The target is a NIPSNAP domain-containing protein from a Gammaproteobacteria bacterium.

Target sequence: MLYEIRNYHFNPELFEDYKTWARNEAGPYLRDNLDIVGFWVDSGIPAEINGEPMDALGSANITWIIRWEDMAQRESQFEATLTSPEWTDIFSRVPGGIDSYRRREAKFFEEL

Starting minibinder: MERRPGETLSEYFRRVAAPYLEEAREDEGFSDEEIAVLRAGVANAAIFLEGRPDKRDSEELARQFERLRALAEELKARREAARQ

A model of the two together, with the target as the first chain:
């Protein structure tokens, strides 16, 4: 199994609008079409960070995790799911558009 | 249209897609809502262009342009189906 961890730094000024949009539109679509382990937003509780300082953007305020059989499944299904007309319509209403994402990170993890 | 020095593949795609979106509005008569969907399609494509250092630039650009054209055709088909 392969786990894709997606971390976003979404514009804090639009973060409440994002939560509404994600809850009502993006979340249901993504859960219906992908094997989602979880889809979470920052609780507002300060992160506990030990070690090297964070960069200026700090911690991501949105995290979601998708489970894949392997990278081949991810390459065939992730792009198709997120470029469908249905998703593209939903994404056309993301608060503030694509520029509200200050950073997007995707990491690919294996289970121990 | 040539890619500028220092321009990312994503920035390049958004720049060259802009005339296509303008043509869609002016020549094909797409509504503001349809243009918003096409603009979201351009934004989606940019995400995929930036995410993978192992992809070939020319092949990925061609795929993303074809997806944008397919999205525009899908929007036209939805209009025509709604008239039946």
């Amino acid at each position: 199994m392969l786990y894709e961890i997606r971390n976003y730094h979404f514009n804090p000024e639009l973060f409440e609008d994002y939560k509404t949009w994600a809850r009502n539109e993006a979340g249901p679509y993504l859960r219906d079409n992908l094997d989602i382990v979880g889809f979470w937003v920052d609780s507002g509780i300060p992160a506990e960070i030990n070690g090297e300082p964070m960069d200026a953007l700090g911690s991501a305020n949105i995290t979601w995790i998708i489970r894949w059989e392997d990278m081949a499944q991810r390459e065939s299904q992730f792009e198709a799911t997120l470029t469908s007309p249905e998703w593209t319509d939903i994404f056309s209403r993301v608060p503030g558009g694509i520029d509200s994402y200050r950073r997007r990170e995707a990491k690919f993890f294996e289970e121990l | 249209m040539e890619r500028r020095p220092g321009e990312t593949l994503s920035e390049y795609f958004r720049r060259v897609a802009a005339p296509y979106l303008e043509e869609a509005r002016e020549d094909e008569g797409f509504s503001d809502e349809e243009i918003a969907v096409l603009r979201a399609g351009v934004a989606n494509a940019a995400i995929f262009l930036e995410g993978r250092p192992d992809k070939r630039d020319s092949e990925e650009l061609a795929r993303q342009f074809e997806r944008l054209r397919a999205l525009a055709e899908e929007l036209k088909a939805r209009r025509e189906a709604a008239r039946q």

Nothing here is assayed; every structure and every effect on binding is a model's prediction.

## Variant 1: position 37

Changing the binder's valine 37 to phenylalanine gives a far stronger predicted interaction than the starting design has. Valine, in helix 2, rests on target Thr88 and Asp89. The ring keeps both and reaches Pro85, probably covering more of this target helix, while binder Arg78 gains a salt bridge to Asp89. This variant becomes the incumbent.

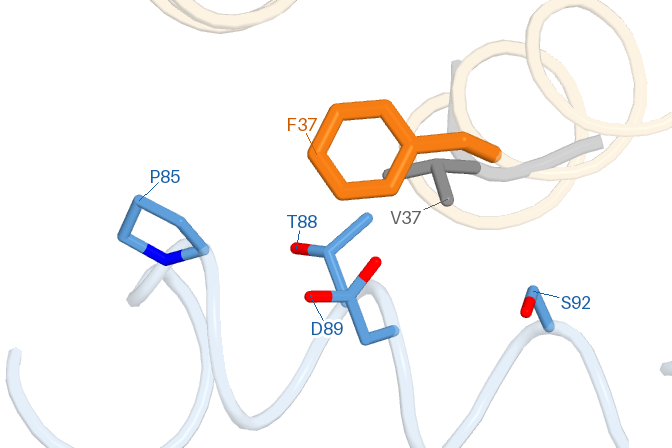
Valine 37 to phenylalanine near Pro85, Thr88 and Asp89, with the old side chain gray, the new one orange and target residues blue. Each close-up shows one of several predicted models, with close polar atoms joined by dashes; only those that persist from model to model count as bonds in the text.

## Variant 2: position 37

The phenylalanine 37 to aspartate mutant looks, in the model, like a big step backward. No reliable pose emerges, so its contacts are unknown. Removing the ring and placing a negative charge near target Asp89 could both contribute.

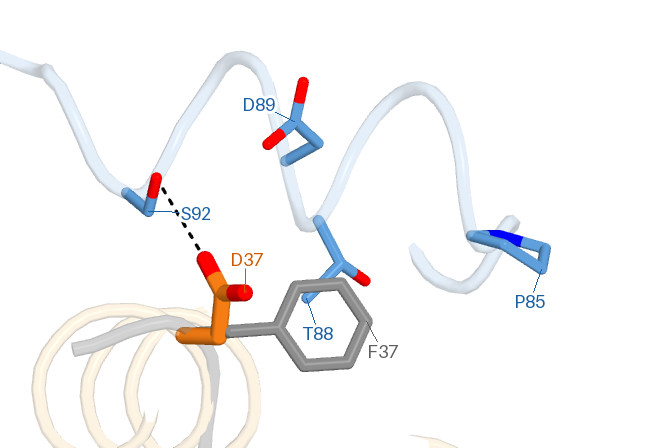
Phenylalanine 37 to aspartate, with target Pro85, Thr88 and Asp89.

## Variant 3: position 78

The arginine 78 to tyrosine variant is dropped, with far weaker predicted binding. Neutral tyrosine cannot replace the salt bridge from helix 3 to target Asp89 and finds no lasting partner. Binder Leu71 also leaves target Thr88.

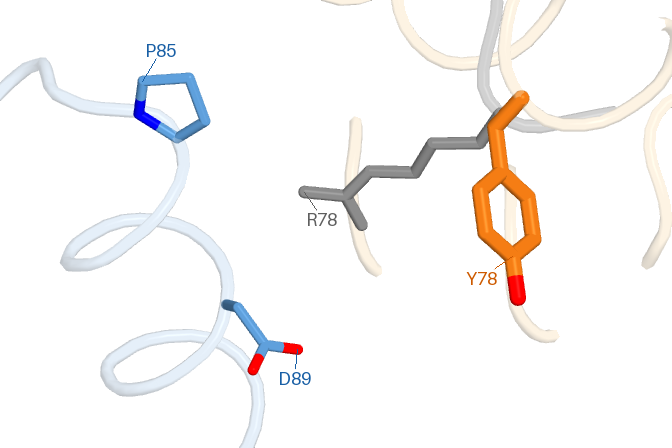
Arginine 78 to tyrosine, with target Pro85 and Asp89.

## Variant 4: position 43

Compared with the incumbent, the binder carrying alanine 43 to lysine shows a large loss of predicted affinity. Alanine, in helix 2, sits against target Ile98; lysine settles on nothing. Contacts shift elsewhere, and binder Arg14 loses its salt bridge to target Asp99. A long, charged chain probably fits this nonpolar spot poorly.

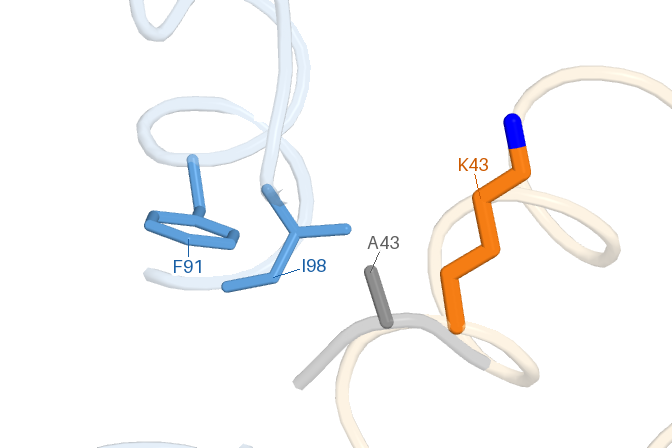
Alanine 43 to lysine, with target Phe91 and Ile98.

## Variant 5: position 37

Phenylalanine 37 to threonine seems to hurt modelled binding badly. Threonine holds target Thr88 but gives up Pro85 and Asp89, and binder Arg78 loses its salt bridge. Like valine, it appears too short for this site.

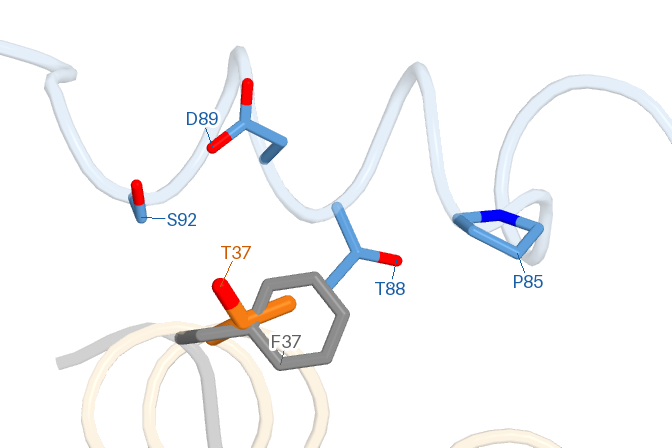
Phenylalanine 37 to threonine, with target Pro85, Thr88 and Asp89.

## Variant 6: position 37

With phenylalanine 37 to tryptophan, the predicted interaction loses strength against the incumbent. The indole touches target Thr88 and hydrogen-bonds to Asp89 but misses Pro85, while binder Ala40 parts from target Phe91. The larger ring may seat less well.

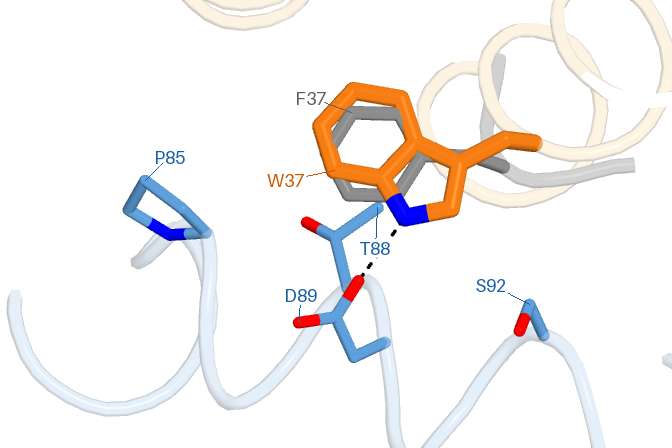
Phenylalanine 37 to tryptophan, with target Pro85, Thr88 and Asp89.

## Variant 7: position 38

Leucine 38 to alanine looks like a step backward in the prediction. Neither side chain keeps hold of the target, yet binder Phe37 slips off target Pro85 and binder Leu71 off Thr88. Leucine may support helix 2 and so position the contacting residues.

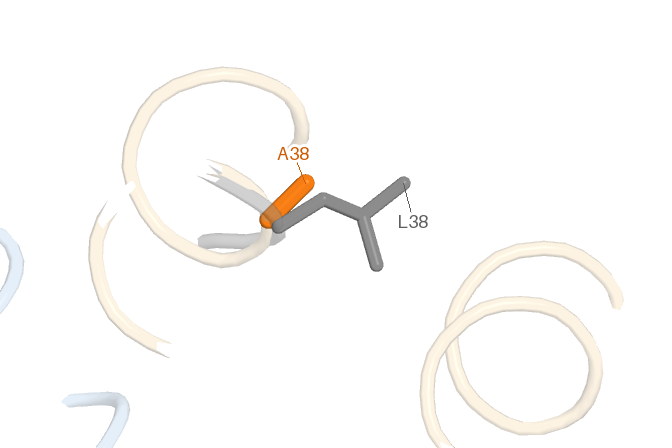
Leucine 38 to alanine, with no target residue near enough to draw.

## Variant 8: position 50

The glutamate 50 to arginine variant is set aside, as it is expected to bind worse. Glutamate, in helix 2, pairs with Arg104 on a target strand. Reversing the charge removes that salt bridge and plausibly adds repulsion.

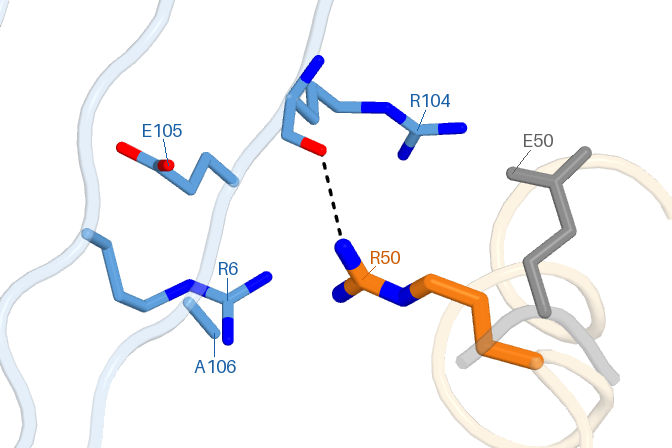
Glutamate 50 to arginine, with target Arg6 and Arg104.

## Variant 9: position 44

Relative to the incumbent, asparagine 44 to threonine brings a gain in computed affinity. Asparagine, in helix 2, hydrogen-bonds to target Trp87 and the Leu82 backbone and touches Phe91. Threonine trades these for packing against Leu82, and binder Ile47 reaches target Ile98. A compact side chain may suit this largely nonpolar patch better. This is the new incumbent, carrying Phe37 and Thr44.

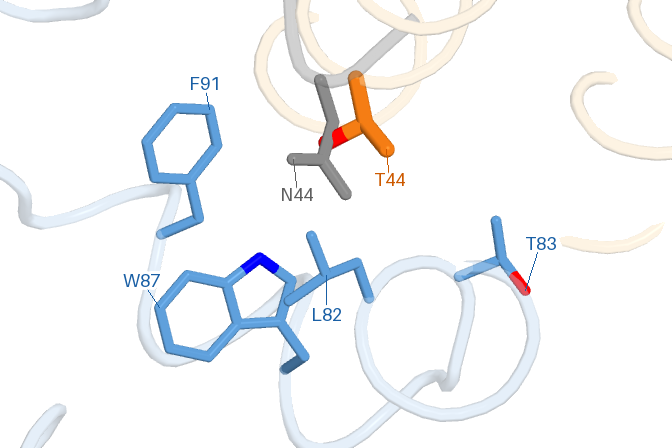
Asparagine 44 to threonine, with target Leu82, Trp87 and Phe91.

## Variant 10: position 78

Arginine 78 to asparagine appears to weaken modelled binding. Short and uncharged, asparagine loses the salt bridge to target Asp89 and forms nothing stable itself. Packing gained by binder Ala40 and Phe48 apparently does not compensate.

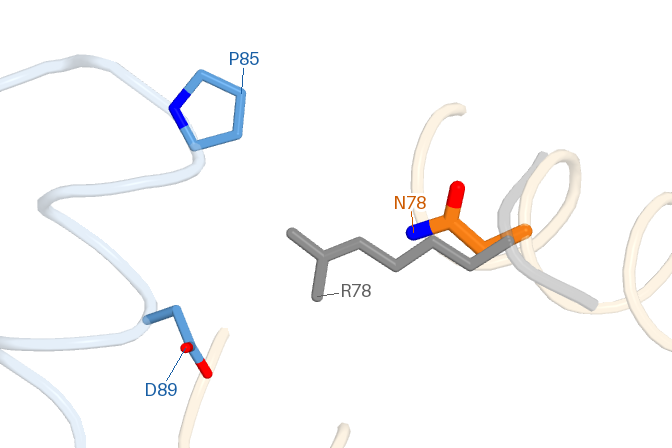
Arginine 78 to asparagine, with target Pro85 and Asp89.

## Variant 11: position 40

The alanine 40 to leucine variant interacts far more weakly than the incumbent in the model. Alanine, in helix 2, lies against target Phe91 and Ser92, and leucine adds Thr88. However, binder Arg14 and Glu50 lose their salt bridges and binder Ala43 leaves target Ile98, suggesting that the bulk displaces the binder.

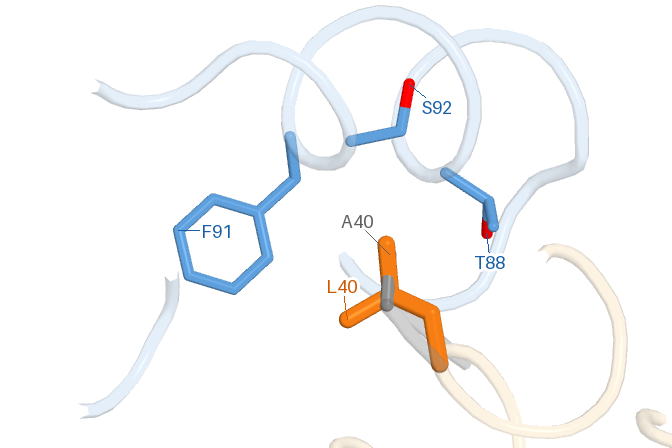
Alanine 40 to leucine, with target Thr88, Phe91 and Ser92.

## Variant 12: position 67

Honestly, arginine 67 to glutamate looks like a predicted setback. Arginine, in helix 3, lies across target Glu79 and Thr83 and forms a salt bridge with Glu79. Glutamate only grazes Thr83, and its charge is probably unwelcome beside Glu79.

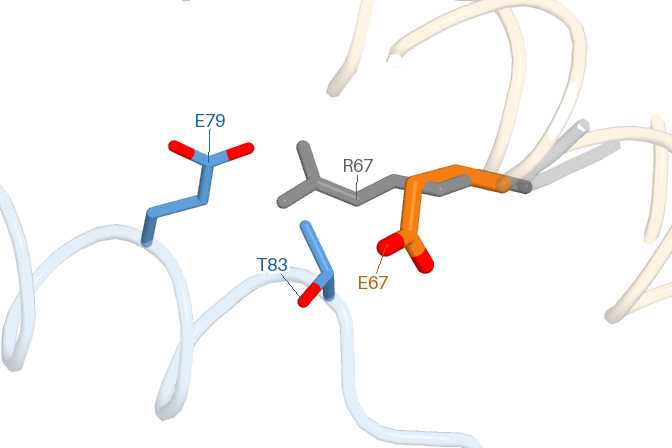
Arginine 67 to glutamate, with target Glu79 and Thr83.

## Variant 13: position 40

The alanine 40 to valine variant is discarded, with far worse computed binding. Like leucine, valine adds target Thr88 to Phe91 and Ser92, and again binder Arg14 separates from target Asp99. Even modest extra bulk seems too much here.

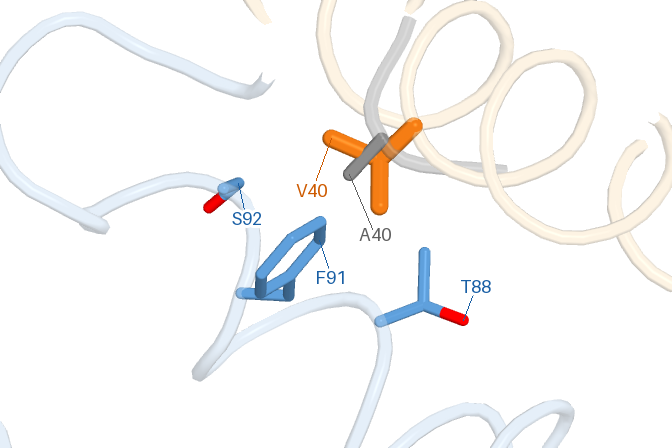
Alanine 40 to valine, with target Thr88, Phe91 and Ser92.

## Variant 14: position 78

Against the incumbent, the binder carrying arginine 78 to glutamine loses a great deal of predicted affinity. Glutamine makes no persistent contact. Every replacement tried here forfeits the salt bridge to target Asp89, which points to a need for positive charge. The contacts do not explain why glutamine costs more than asparagine.

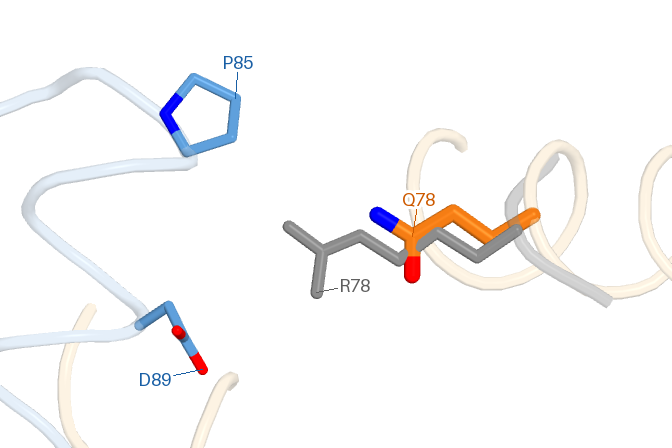
Arginine 78 to glutamine, with target Pro85 and Asp89.

## Variant 15: position 44

Threonine 44 to valine seems to hurt predicted binding. Valine keeps target Leu82 and adds Thr83 and Phe91, so lost packing cannot explain the result. The side chains are similar in shape, suggesting that threonine's hydroxyl matters, though no hydrogen bond to the target shows why.

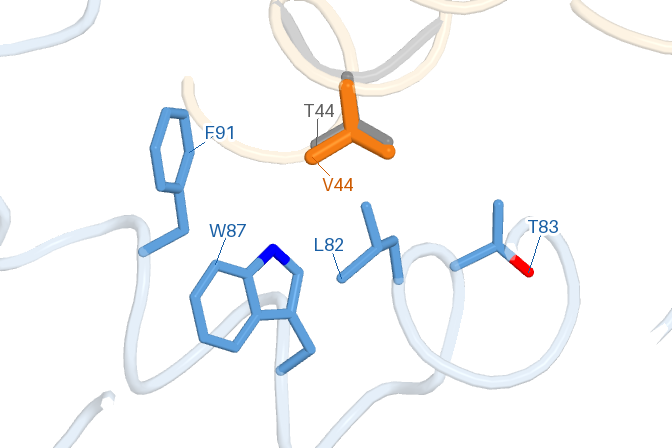
Threonine 44 to valine, with target Leu82, Thr83 and Phe91.

## Variant 16: position 37

With phenylalanine 37 to methionine, the modelled interaction falls far below the incumbent's. Methionine retains target Thr88 and Asp89, but both it and binder Glu74 lack contact with target Pro85, and binder Arg78 loses its salt bridge. A flexible chain seems a poor substitute for the flat ring.

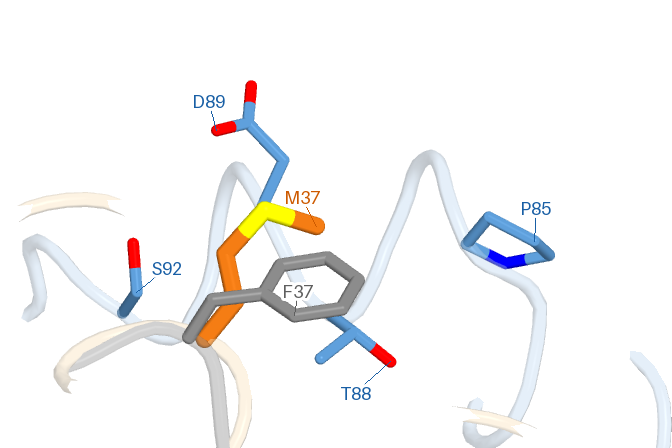
Phenylalanine 37 to methionine, with target Pro85, Thr88 and Asp89.

## Variant 17: position 67

The arginine 67 to phenylalanine mutant looks like a wash in the prediction. The ring rests on target Thr83 and abandons Glu79. That salt bridge therefore seems dispensable, and glutamate's penalty may come from repulsion or poor packing. The incumbent keeps arginine.

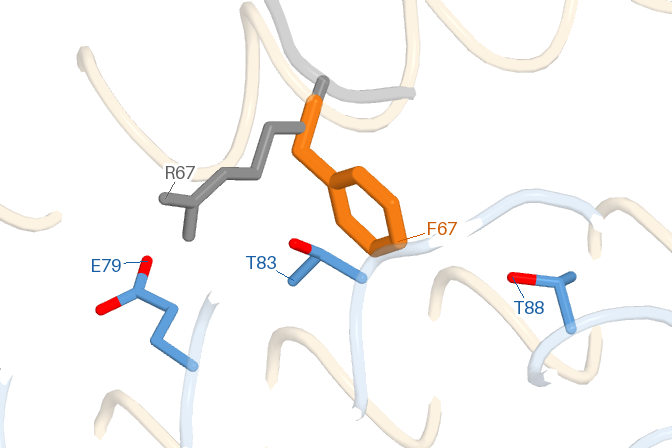
Arginine 67 to phenylalanine, with target Glu79 and Thr83.

## Variant 18: position 54

The aspartate 54 to arginine variant is a keeper, predicted to bind better. Aspartate, in a binder loop, has no regular target partner. Arginine lies against target Glu75 and forms a salt bridge with it, while binder Ile47 gains target Phe91. Positive charge likely complements this acidic stretch.

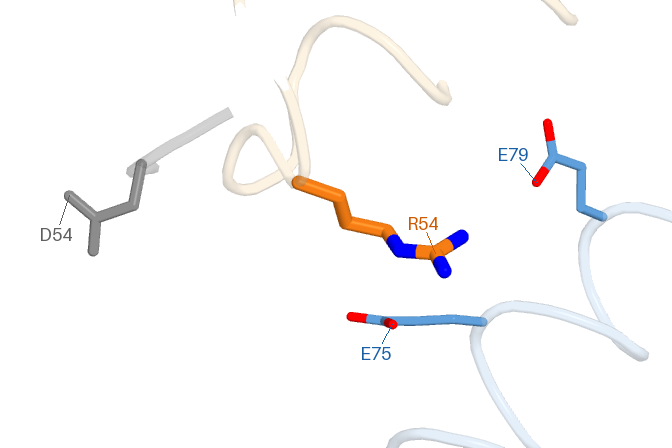
Aspartate 54 to arginine near target Glu75 and Glu79, with the old binder laid onto the new pose.

## The final design

Variant 18 is the overall best, combining valine 37 to phenylalanine, asparagine 44 to threonine and aspartate 54 to arginine. Its predicted binding is far better than the starting design's, and its interface is modelled with confidence.

Final sequence: MERRPGETLSEYFRRVAAPYLEEAREDEGFSDEEIAFLRAGVATAAIFLEGRPRKRDSEELARQFERLRALAEELKARREAARQ

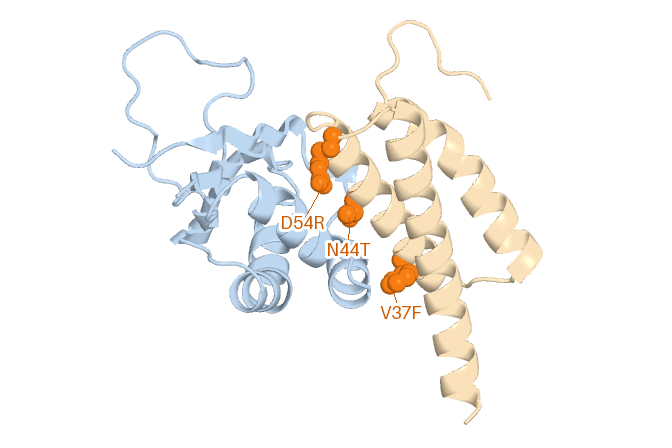
The final complex, with the target pale blue, the binder pale orange and side chains that differ from the start as orange spheres.

## What the target wants

The predictions favor close packing along binder helix 2. Position 37 does best with phenylalanine spanning target Pro85, Thr88 and Asp89, and position 44 with threonine against Leu82. Alanine suits position 40, facing target Phe91 and Ser92, and position 43, facing Ile98. Binder Ile47 and Phe48, never edited, extend this nonpolar face, and Leu38 seems to support it indirectly.

Around that face, the predictions favor complementary charges: binder Arg78 for target Asp89, Arg54 for Glu75, and Glu50 for Arg104. Binder Arg14 and Arg63 also pair with target Asp99 and Glu79, respectively, though neither is tested directly. Position 67 accepts arginine or phenylalanine.

The models disfavor extra bulk at 40, lysine at 43, acidic side chains at 37 or 67, arginine at 50 and neutral replacements at 78. Added contacts at one position are no guarantee of better predicted binding, especially when salt bridges elsewhere are lost.